Biochemist: This site mixes exposed aromatic and aliphatic side chains with charged and polar ones, so a binder has to cover greasy patches without stranding the groups that need hydrogen bonds. The target is an HTH iclR-type domain-containing protein from Chloroflexota, and the binder is an antibody Fv.

Target: MARKHRLQRLEKIYQAVVDHPGEHPGRLAQLLGEPRSQITRTLPALEEHGYLLSEDEKGRLWPFEKKSR

Starting Fv: VH: QVQLQQSDAELVKPGASVKISCKASGYEDRIIFIHWVKQKPEQGLEWIGYIGLLLGTTKYNEKFKGKATLTADKSSSTAYMQLNSLTSEDSAVYFCKMWPTPYWGQGTTLTVSS VL: DIVMTQSQKFMSTSLGNRVSVTCKASQNVHFLVAWFQQKPGQSPKTLIYSASNRHSGVPDRFTGSGSGTDFTLTINNVQSEDLAEYFCQQEFSSPHTFGGGTKLEIK

A model of the two together, with the target as the first chain:
Amino acid sequence: MARKHRLQRLEKIYQAVVDHPGEHPGRLAQLLGEPRSQITRTLPALEEHGYLLSEDEKGRLWPFEKKSR
Amino acid sequence: QVQLQQSDAELVKPGASVKISCKASGYEDRIIFIHWVKQKPEQGLEWIGYIGLLLGTTKYNEKFKGKATLTADKSSSTAYMQLNSLTSEDSAVYFCKMWPTPYWGQGTTLTVSS
Amino acid sequence: DIVMTQSQKFMSTSLGNRVSVTCKASQNVHFLVAWFQQKPGQSPKTLIYSASNRHSGVPDRFTGSGSGTDFTLTINNVQSEDLAEYFCQQEFSSPHTFGGGTKLEIK
């Protein structure tokens, strides 16, 4: 997969998390017209590029790390 | 090290347009969203919107639709904000801010004077 | 639009004291609140993101707390360089609105 195409997919998915904080991967997939697995497989690459994501105990995605207290 | 450098201050006449730039450096192979913020003297901060540098996808505060147009040139890692149909109400300092890593540009002062 | 209210526009304190700047959201914004410091003639600097996470290089005397609708920035052991205006911003819902600011004076 071309490097440019991979980076564009990262931005698309991260923007969805930014625009819909606290949503489940399945809901984000529906909004993007993507398979759920495409969302979940991309999360490690987002962290590798230095973007903070967190997943809460219900599997919801947040654009900044949510600290447990 | 990530840095944001904005274009110089502008003095323009009412009715004109202006294009303010925000050049990002030190971020190679990263997803960068550039947010734009307006600050008038003695007033608070207003969020204008953001643009993703790779896809050029935008989100606008409804208040600024039609006033502001956000674009990006990924080959130069530069975001742009064009402000149209300028009036004295558009006189402000405009900041760009990287997000989610929150580095700020130095600000661009726009003065709209008849 | 979500309104962010900083009820105190001005606060005055002495060196070494502890001050708290408050911010109230008109709707639940969860933990998606940031705090900024702005000195006269300068761009804002981010102090806190996600309600309680200190940005790199920010002294540990700055702490953020709260969730939902009520948020606090606490400055312990106030220093002379803390003379500034402080803003909150919610990042949960577009438009990402700011509080009106709180100016801190140091006697």
């Amino acid at each position: 997969m071309a490097r440019k195409h991979r980076l564009q997919r990262l931005e698309k998915i991260y923007q969805a998390v930014v625009d819909h904080p606290g949503e489940h991967p399945g809901r984000l997939a529906q909004l993007l017209g993507e398979p759920r697995s495409q969302i979940t497989r991309t999360l490690p690459a987002l962290e590798e590029h230095g973007y903070l994501l967190s997943e809460d105990e219900k599997g919801r995605l947040w654009p900044f790390e949510k600290k447990s207290r | 090290q990530v840095q944001l450098q904005q274009s110089d201050a502008e003095l323009v006449k009412p009715g004109a347009s202006v294009k303010i730039s925000c050049k990002a450096s030190g971020y190679e192979d990263r997803i960068i969203f550039i947010h734009w913020v307006k600050q008038k003297p003695e007033q608070g901060l207003e969020w204008i919107g953001y643009i993703g540098l790779l896809l050029g996808t935008t989100k606008y505060n409804e208040k600024f639709k039609g006033k502001a147009t956000l674009t990006a040139d990924k080959s130069s890692s530069t975001a742009y904000m064009q402000l149209n149909s300028l009036t004295s109400e558009d006189s402000a300092v405009y900041f760009c801010k990287m997000w989610p890593t929150p580095y700020w540009g130095q600000g661009t002062t726009l003065t709209v004077s008849s | 639009d979500i309104v962010m209210t900083q009820s105190q526009k001005f606060m005055s304190t002495s060196l070494g004291n502890r001050v708290s700047v408050t911010c109230k959201a008109s709707q639940n914004v969860h933990f998606l609140v940031a705090w900024f410091q702005q000195k006269p003639g300068q761009s804002p600097k981010t102090l806190i993101y996600s309600a309680s996470n200190r940005h790199s290089g920010v002294p540990d005397r700055f702490t953020g707390s709260g969730s939902g609708t009520d948020f606090t920035l606490t400055i312990n052991n106030v220093q002379s360089e803390d003379l500034a205006e402080y803003f909150c911003q919610q990042e949960f819902s577009s438009p990402h609105t700011f509080g009106g600011g709180t100016k801190l004076e140091i006697k």

How should I read the results?

Structural biologist: Structures and effects on binding are all computed rather than measured, each verdict reflecting how a structure prediction model judges the interface. Numbering runs sequentially along each chain, with no antibody scheme. Binder residues carry VH or VL; all others are the target's. Each candidate is built from, and compared with, the best so far, called the working design.

Biochemist: What does VH L53I do in CDR-H2?

Structural biologist: Predicted affinity is about the same. Leucine only grazes target E11, and so does isoleucine, so moving the branch point changes little. The starting Fv remains the working design.

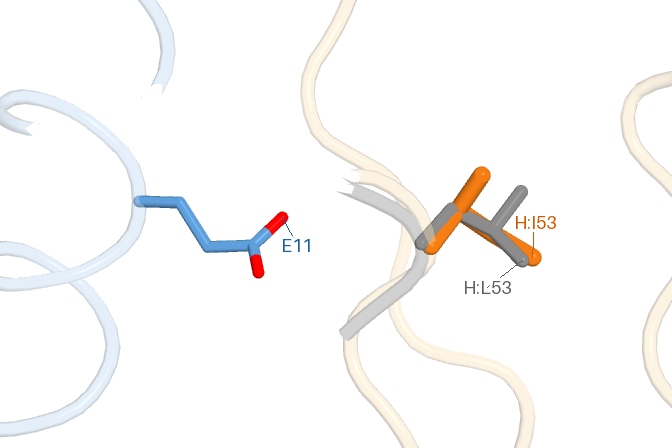
VH L53I near target E11, with the old side chain gray, the new one orange and the target blue. In every panel, a dashed line is a polar contact in that particular model; the discussion ignores those that don't recur across predictions.

Biochemist: And VH W99Q, in CDR-H3?

Structural biologist: Predicted affinity rises. Tryptophan lies against target Y14, V18, P63 and F64. Glutamine keeps only Y14, but adds a hydrogen bond to it. A tyrosine offers both a ring and a hydroxyl, and I infer that a well-placed polar partner suits this spot better than broad coverage. The replacement is carried forward.

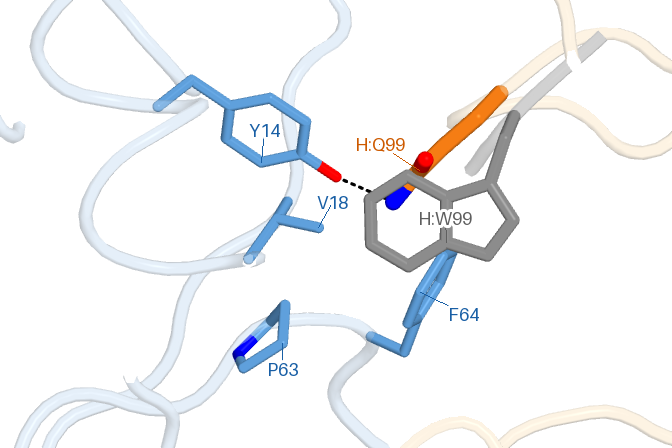
VH W99Q with target Y14, V18, P63 and F64.

Biochemist: What about shortening an acid in CDR-L3, with VL E91D?

Structural biologist: There is no appreciable predicted change. Glutamate rests against target F64, whereas aspartate merely brushes P21. Elsewhere VL N53 picks up K67, which may compensate. The working design keeps glutamate.

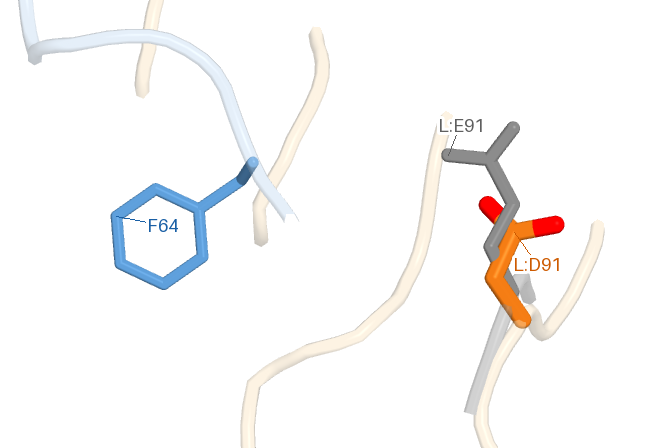
VL E91D beside target F64.

Biochemist: How does VH G56N fare?

Structural biologist: Predicted affinity holds steady. Glycine and asparagine both make only marginal contact with target E11. VL F31 gains contact with K66, to no evident benefit, and the replacement is dropped.

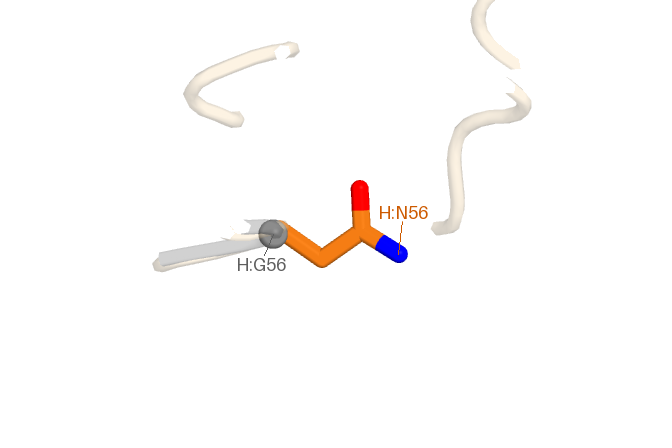
VH G56N, with no target residue close enough to be drawn.

Biochemist: Does VH I32F, in CDR-H1, make a difference?

Structural biologist: Hardly any to predicted affinity. Isoleucine skims target E11 and Y51. With phenylalanine there is a backbone hydrogen bond to Y51, and VH L53 gains one to E11. Extra bonds in a model need not add up to a better interface, and isoleucine stays.

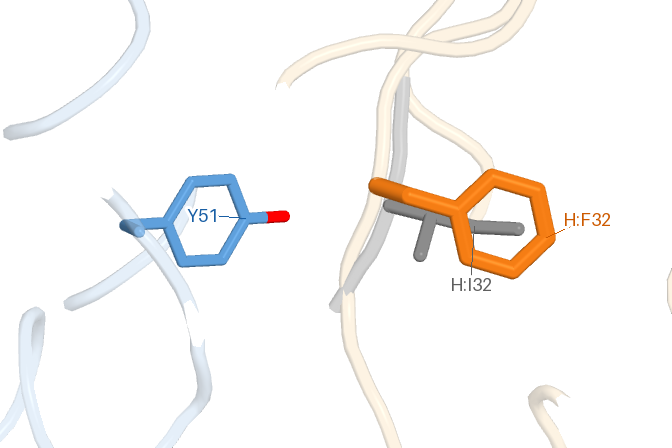
VH I32F beside target Y51.

Biochemist: What happens with VH L54D/Q99M and VL Y49K/E91I together?

Structural biologist: Predicted affinity falls sharply. VH L54 lies against target L7 and Q8 and makes a backbone hydrogen bond to E11; aspartate retains only a glancing contact with that fellow acid. VH M99 trades the Y14 hydrogen bond for contact with F64, and VH Y50 loses its packing against Q15. VL I91 still meets F64, while VL K49 turns a faint contact with E65 into a salt bridge. The VH losses plausibly outweigh that bridge, though no replacement is isolated. None is kept.

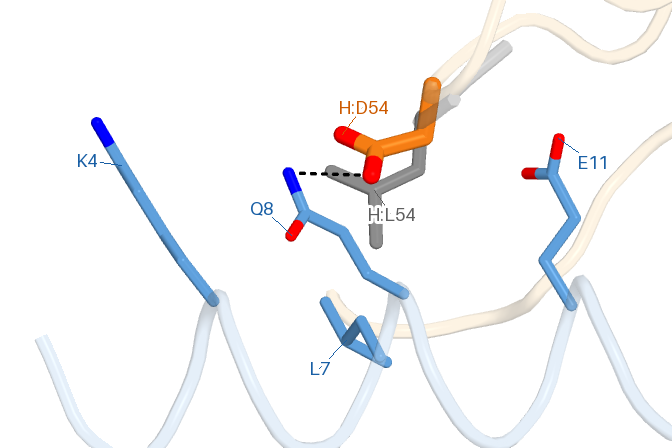
VH L54D with target K4, L7, Q8 and E11.

Biochemist: And VH I31P/Y50I/G52L with VL Y49L?

Structural biologist: A large predicted loss, and the Fv can no longer be placed reliably. In the working design, VH I31 contacts target L7, L10, E11 and Y51, with a backbone hydrogen bond to Y51. VH Y50 hydrogen-bonds to Q15 and D19, while VH G52 and VL Y49 hardly reach the target. Proline constrains the backbone and isoleucine lacks tyrosine's hydroxyl, so either could contribute. The candidate is set aside.

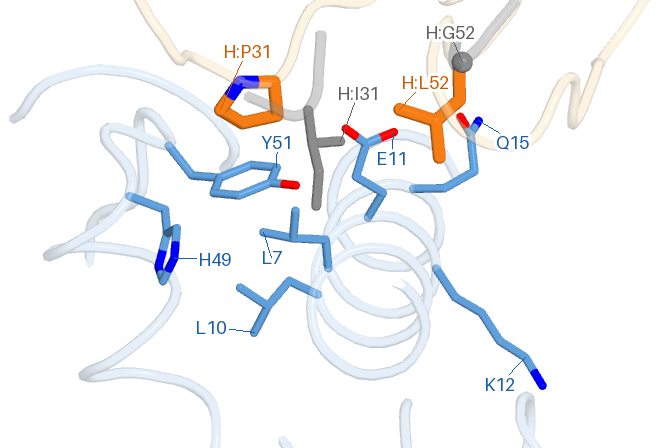
VH I31P/G52L with target residues including L7, L10, E11, Q15 and Y51.

Biochemist: What does VH F33L do in CDR-H1?

Structural biologist: It brings a predicted gain. Leucine keeps phenylalanine's contacts with target E11, Y14 and Q15 and gives up V18. Around it, VH I31 reaches Y14, VH T57 gains a backbone hydrogen bond to Q15, and VL Y49 meets F64. A smaller hydrophobe may let its neighbors settle against the target helix. It joins VH W99Q in the working design.

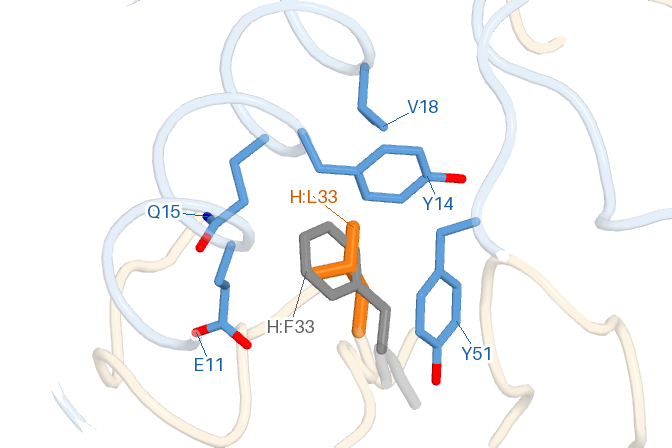
VH F33L with target E11, Y14, Q15, V18 and Y51.

Biochemist: How about VH R30Y/I31L/L33Y/L54Q?

Structural biologist: Predicted affinity falls a long way, with no dependable model of the complex. The old side chains cover much of the site: VH R30 on target Y51, VH I31 and VH L33 around E11 and Y14, and VH L54 on L7, Q8 and E11. Restoring a ring at VH 33 or making VH 54 polar could hurt, but I cannot separate the effects. The working design stands.

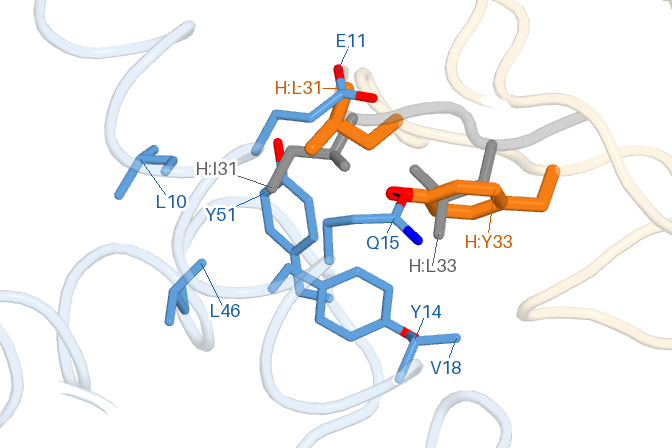
VH I31L/L33Y with target residues including L10, E11, Y14, Q15 and Y51.

Biochemist: What comes of VH L53V/L55R with VL E91M/F92S?

Structural biologist: A heavy predicted loss, leaving the binding geometry uncertain. VH L53 and VL E91 are peripheral. VH L55, however, sits against target Q8, E11 and K12 with a backbone hydrogen bond to E11, and VL F92 covers P21 and W62. Arginine might be repelled by K12, and serine would remove an aromatic surface. Both explanations are conjecture, and nothing is carried forward.

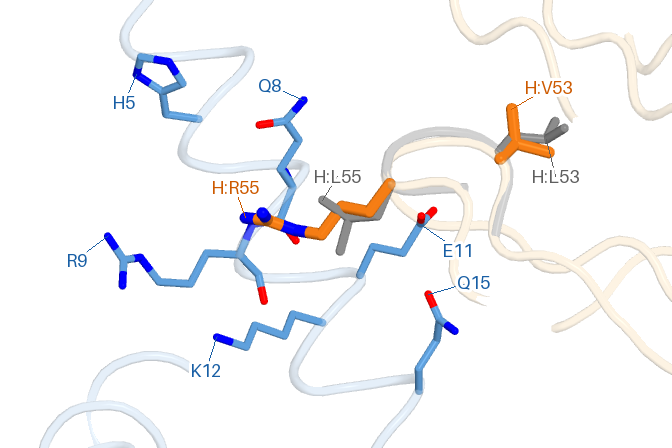
VH L53V/L55R laid onto the earlier design's pose, with target residues including Q8, R9, E11 and K12.

Biochemist: And a larger ring in CDR-L1, VL F31W?

Structural biologist: Predicted affinity stays level. Phenylalanine contacts target W62, and tryptophan extends to F64 and K66 as well. Meanwhile VL Y49 loses F64, so contact may simply be redistributed. Phenylalanine remains.

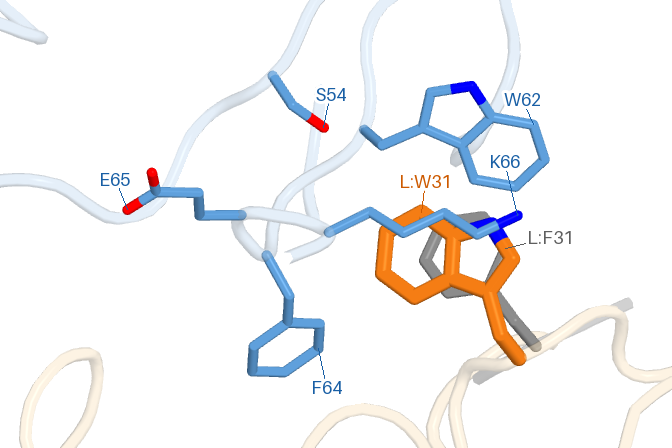
VL F31W with target S54, W62, F64, E65 and K66.

Biochemist: Where does VH I31V/L53K/L55M/G56L land?

Structural biologist: About even with the working design in predicted affinity. VH V31 keeps target L10, E11 and Y14 and adds L7 and L52. VH K53 gains a backbone hydrogen bond to E11, VH M55 keeps its own but loses K12, and VH L56 stays marginal. Elsewhere VH L33 loses Q15 and VL Y49 loses F64. Similar hydrophobes seem tolerated at VH 31 and VH 55 in this combination, but it is not adopted.

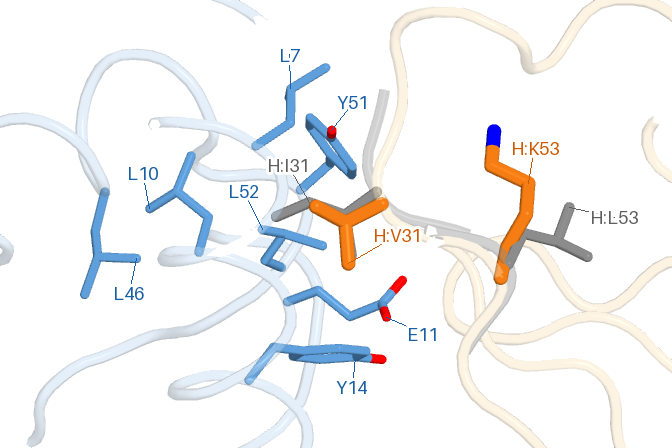
VH I31V/L53K with target residues including L7, L10, E11, Y14 and L52.

Biochemist: What about VH I31M/Y50V with VL H30F/Y49N?

Structural biologist: Predicted affinity falls. VH Y50 lies against target Q15 and V18 and hydrogen-bonds to D19, whereas valine scarcely reaches Q15 or D19. VL N49 gives up tyrosine's contacts with F64 and E65, although VL F31 picks up F64. VH M31 exchanges Y14 for Y51, and VL F30 stays on W62. Losing the tyrosines is a plausible cause, though not an isolated one. The working design is unchanged.

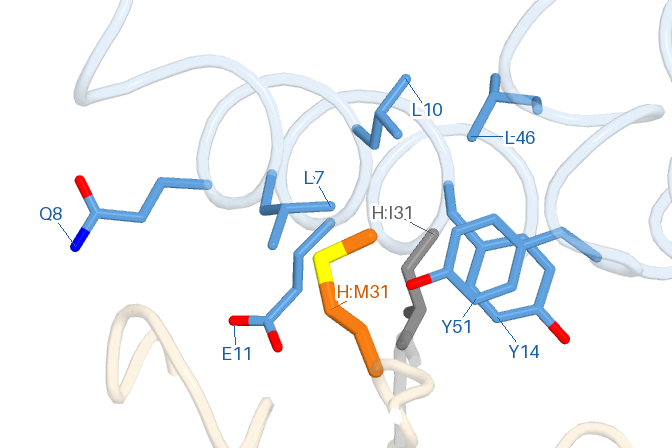
VH I31M with target residues including L10, E11, Y14 and Y51.

Biochemist: How does VH L33P do alone?

Structural biologist: The predicted loss is large, and no trustworthy complex emerges. Leucine lies across target E11, Y14 and Q15. Proline is also small and nonpolar, but it has less reach, lacks a backbone NH and may distort the loop. Leucine stays.

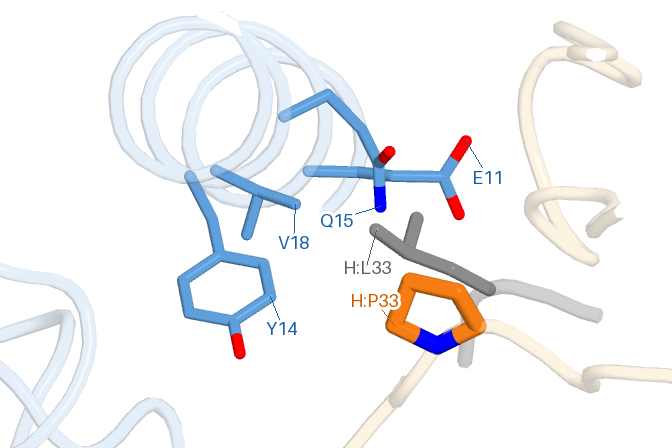
VH L33P with target E11, Y14, Q15 and V18.

Biochemist: And VH L53Y?

Structural biologist: Predicted affinity is essentially unchanged. A slight contact with target E11 becomes a backbone hydrogen bond, while VH I31 shifts from Y14 to L7. That bond also appears with leucine or lysine here in other candidates, so it probably owes little to the ring. This candidate is not kept.

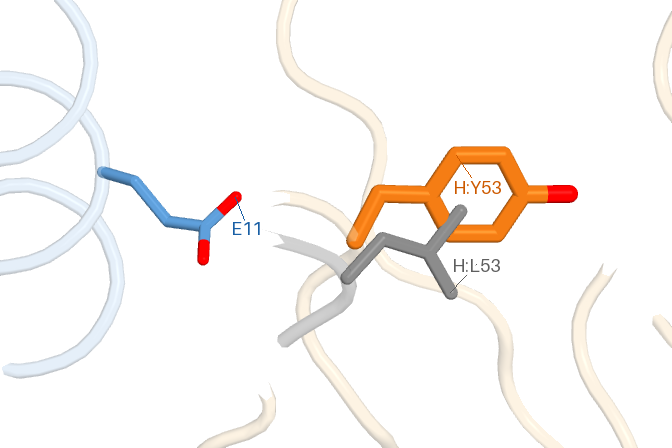
VH L53Y beside target E11.

Biochemist: What does VH I31D do?

Structural biologist: Predicted affinity falls steeply, and the model finds no convincing placement. Isoleucine sits against target L10, E11 and Y14. Aspartate would bring a charge into largely nonpolar surroundings beside another acid, so desolvation and repulsion are likely costs. Isoleucine is retained.

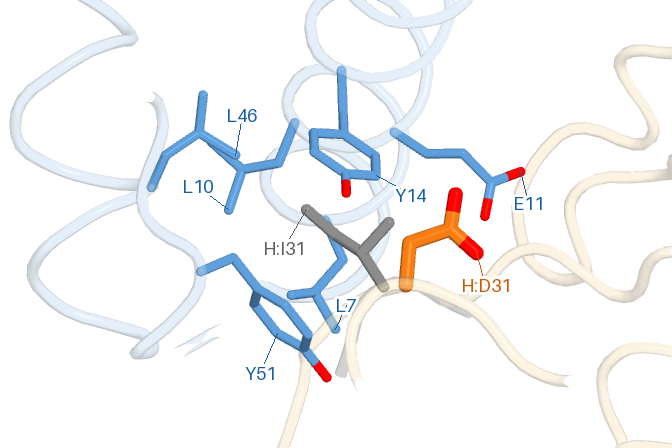
VH I31D laid onto the earlier design's pose, with target residues including L7, L10, E11 and Y14.

Biochemist: How about VH R30I/I32G/L53Y with VL F92Y?

Structural biologist: That gives a predicted gain and becomes the working design. VH I30 rests on target Y51 as arginine does, VH G32 remains marginal, and VL Y92 keeps P21 and W62. VH Y53 makes the backbone hydrogen bond to E11. Nearby, VH D29 now contacts and hydrogen-bonds to H49, while VH I31 loses L10, E11 and Y14. Glycine may let CDR-H1 rearrange, but no single replacement can take the credit, and VH L53Y alone is neutral.

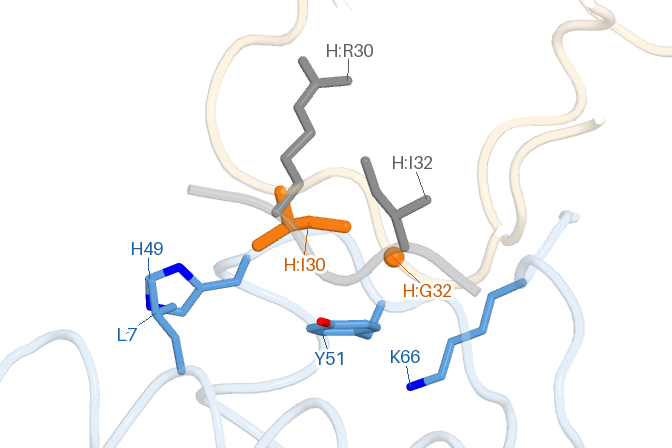
VH R30I/I32G with target L7, H49, Y51 and K66.

Biochemist: Which design is best overall?

Structural biologist: That one, carrying VH R30I/I32G/F33L/L53Y/W99Q and VL F92Y. Its predicted affinity is far above that of the starting Fv, and its interface is modelled with confidence.

Final Fv: VH: QVQLQQSDAELVKPGASVKISCKASGYEDIIGLIHWVKQKPEQGLEWIGYIGYLLGTTKYNEKFKGKATLTADKSSSTAYMQLNSLTSEDSAVYFCKMQPTPYWGQGTTLTVSS VL: DIVMTQSQKFMSTSLGNRVSVTCKASQNVHFLVAWFQQKPGQSPKTLIYSASNRHSGVPDRFTGSGSGTDFTLTINNVQSEDLAEYFCQQEYSSPHTFGGGTKLEIK

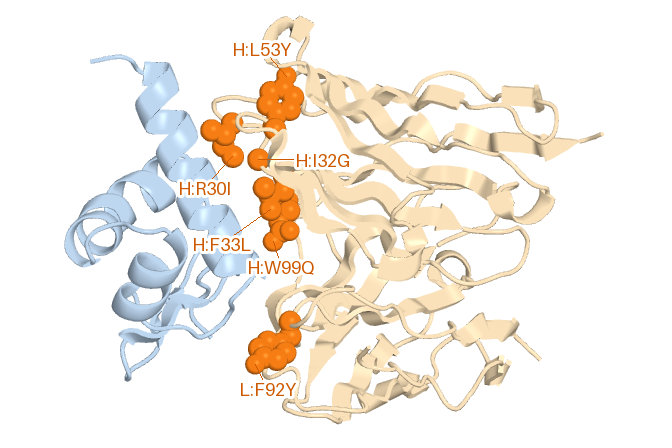
The whole final complex, with the target pale blue, the binder pale orange and side chains that differ from the start as orange spheres.

Biochemist: So what does this target want from a binder?

Structural biologist: The predictions favor moderately sized hydrophobes and well-placed hydrogen bonds along the helical stretch from target L7 to D19. The clearest evidence is for leucine at VH 33 and glutamine at VH 99, both against Y14, since each gives a predicted gain alone. VH P100 also covers Y14, along with Y51 and L52. VH 53 to 55 make backbone hydrogen bonds to E11, with VH L54 and VH L55 covering the neighboring helix surface, and VH Y50 reaches D19.

At one edge, VH D29 pairs with target R3 and H49, and VH I30 rests on Y51. At the other, VL H30, VL L32 and VL Y92 supply rings and aliphatic surface to the patch around P21 and W62. VH 53 and VH 56 appear tolerant of quite different side chains.

The predictions argue directly against aspartate at VH 31 and proline at VH 33. More tentatively, because the evidence comes from combinations, they disfavor polar or charged residues at VH 54 and VH 55, and removing the ring at VH 50 or VL 92. Bulk added just to touch more of the target brings no predicted gain.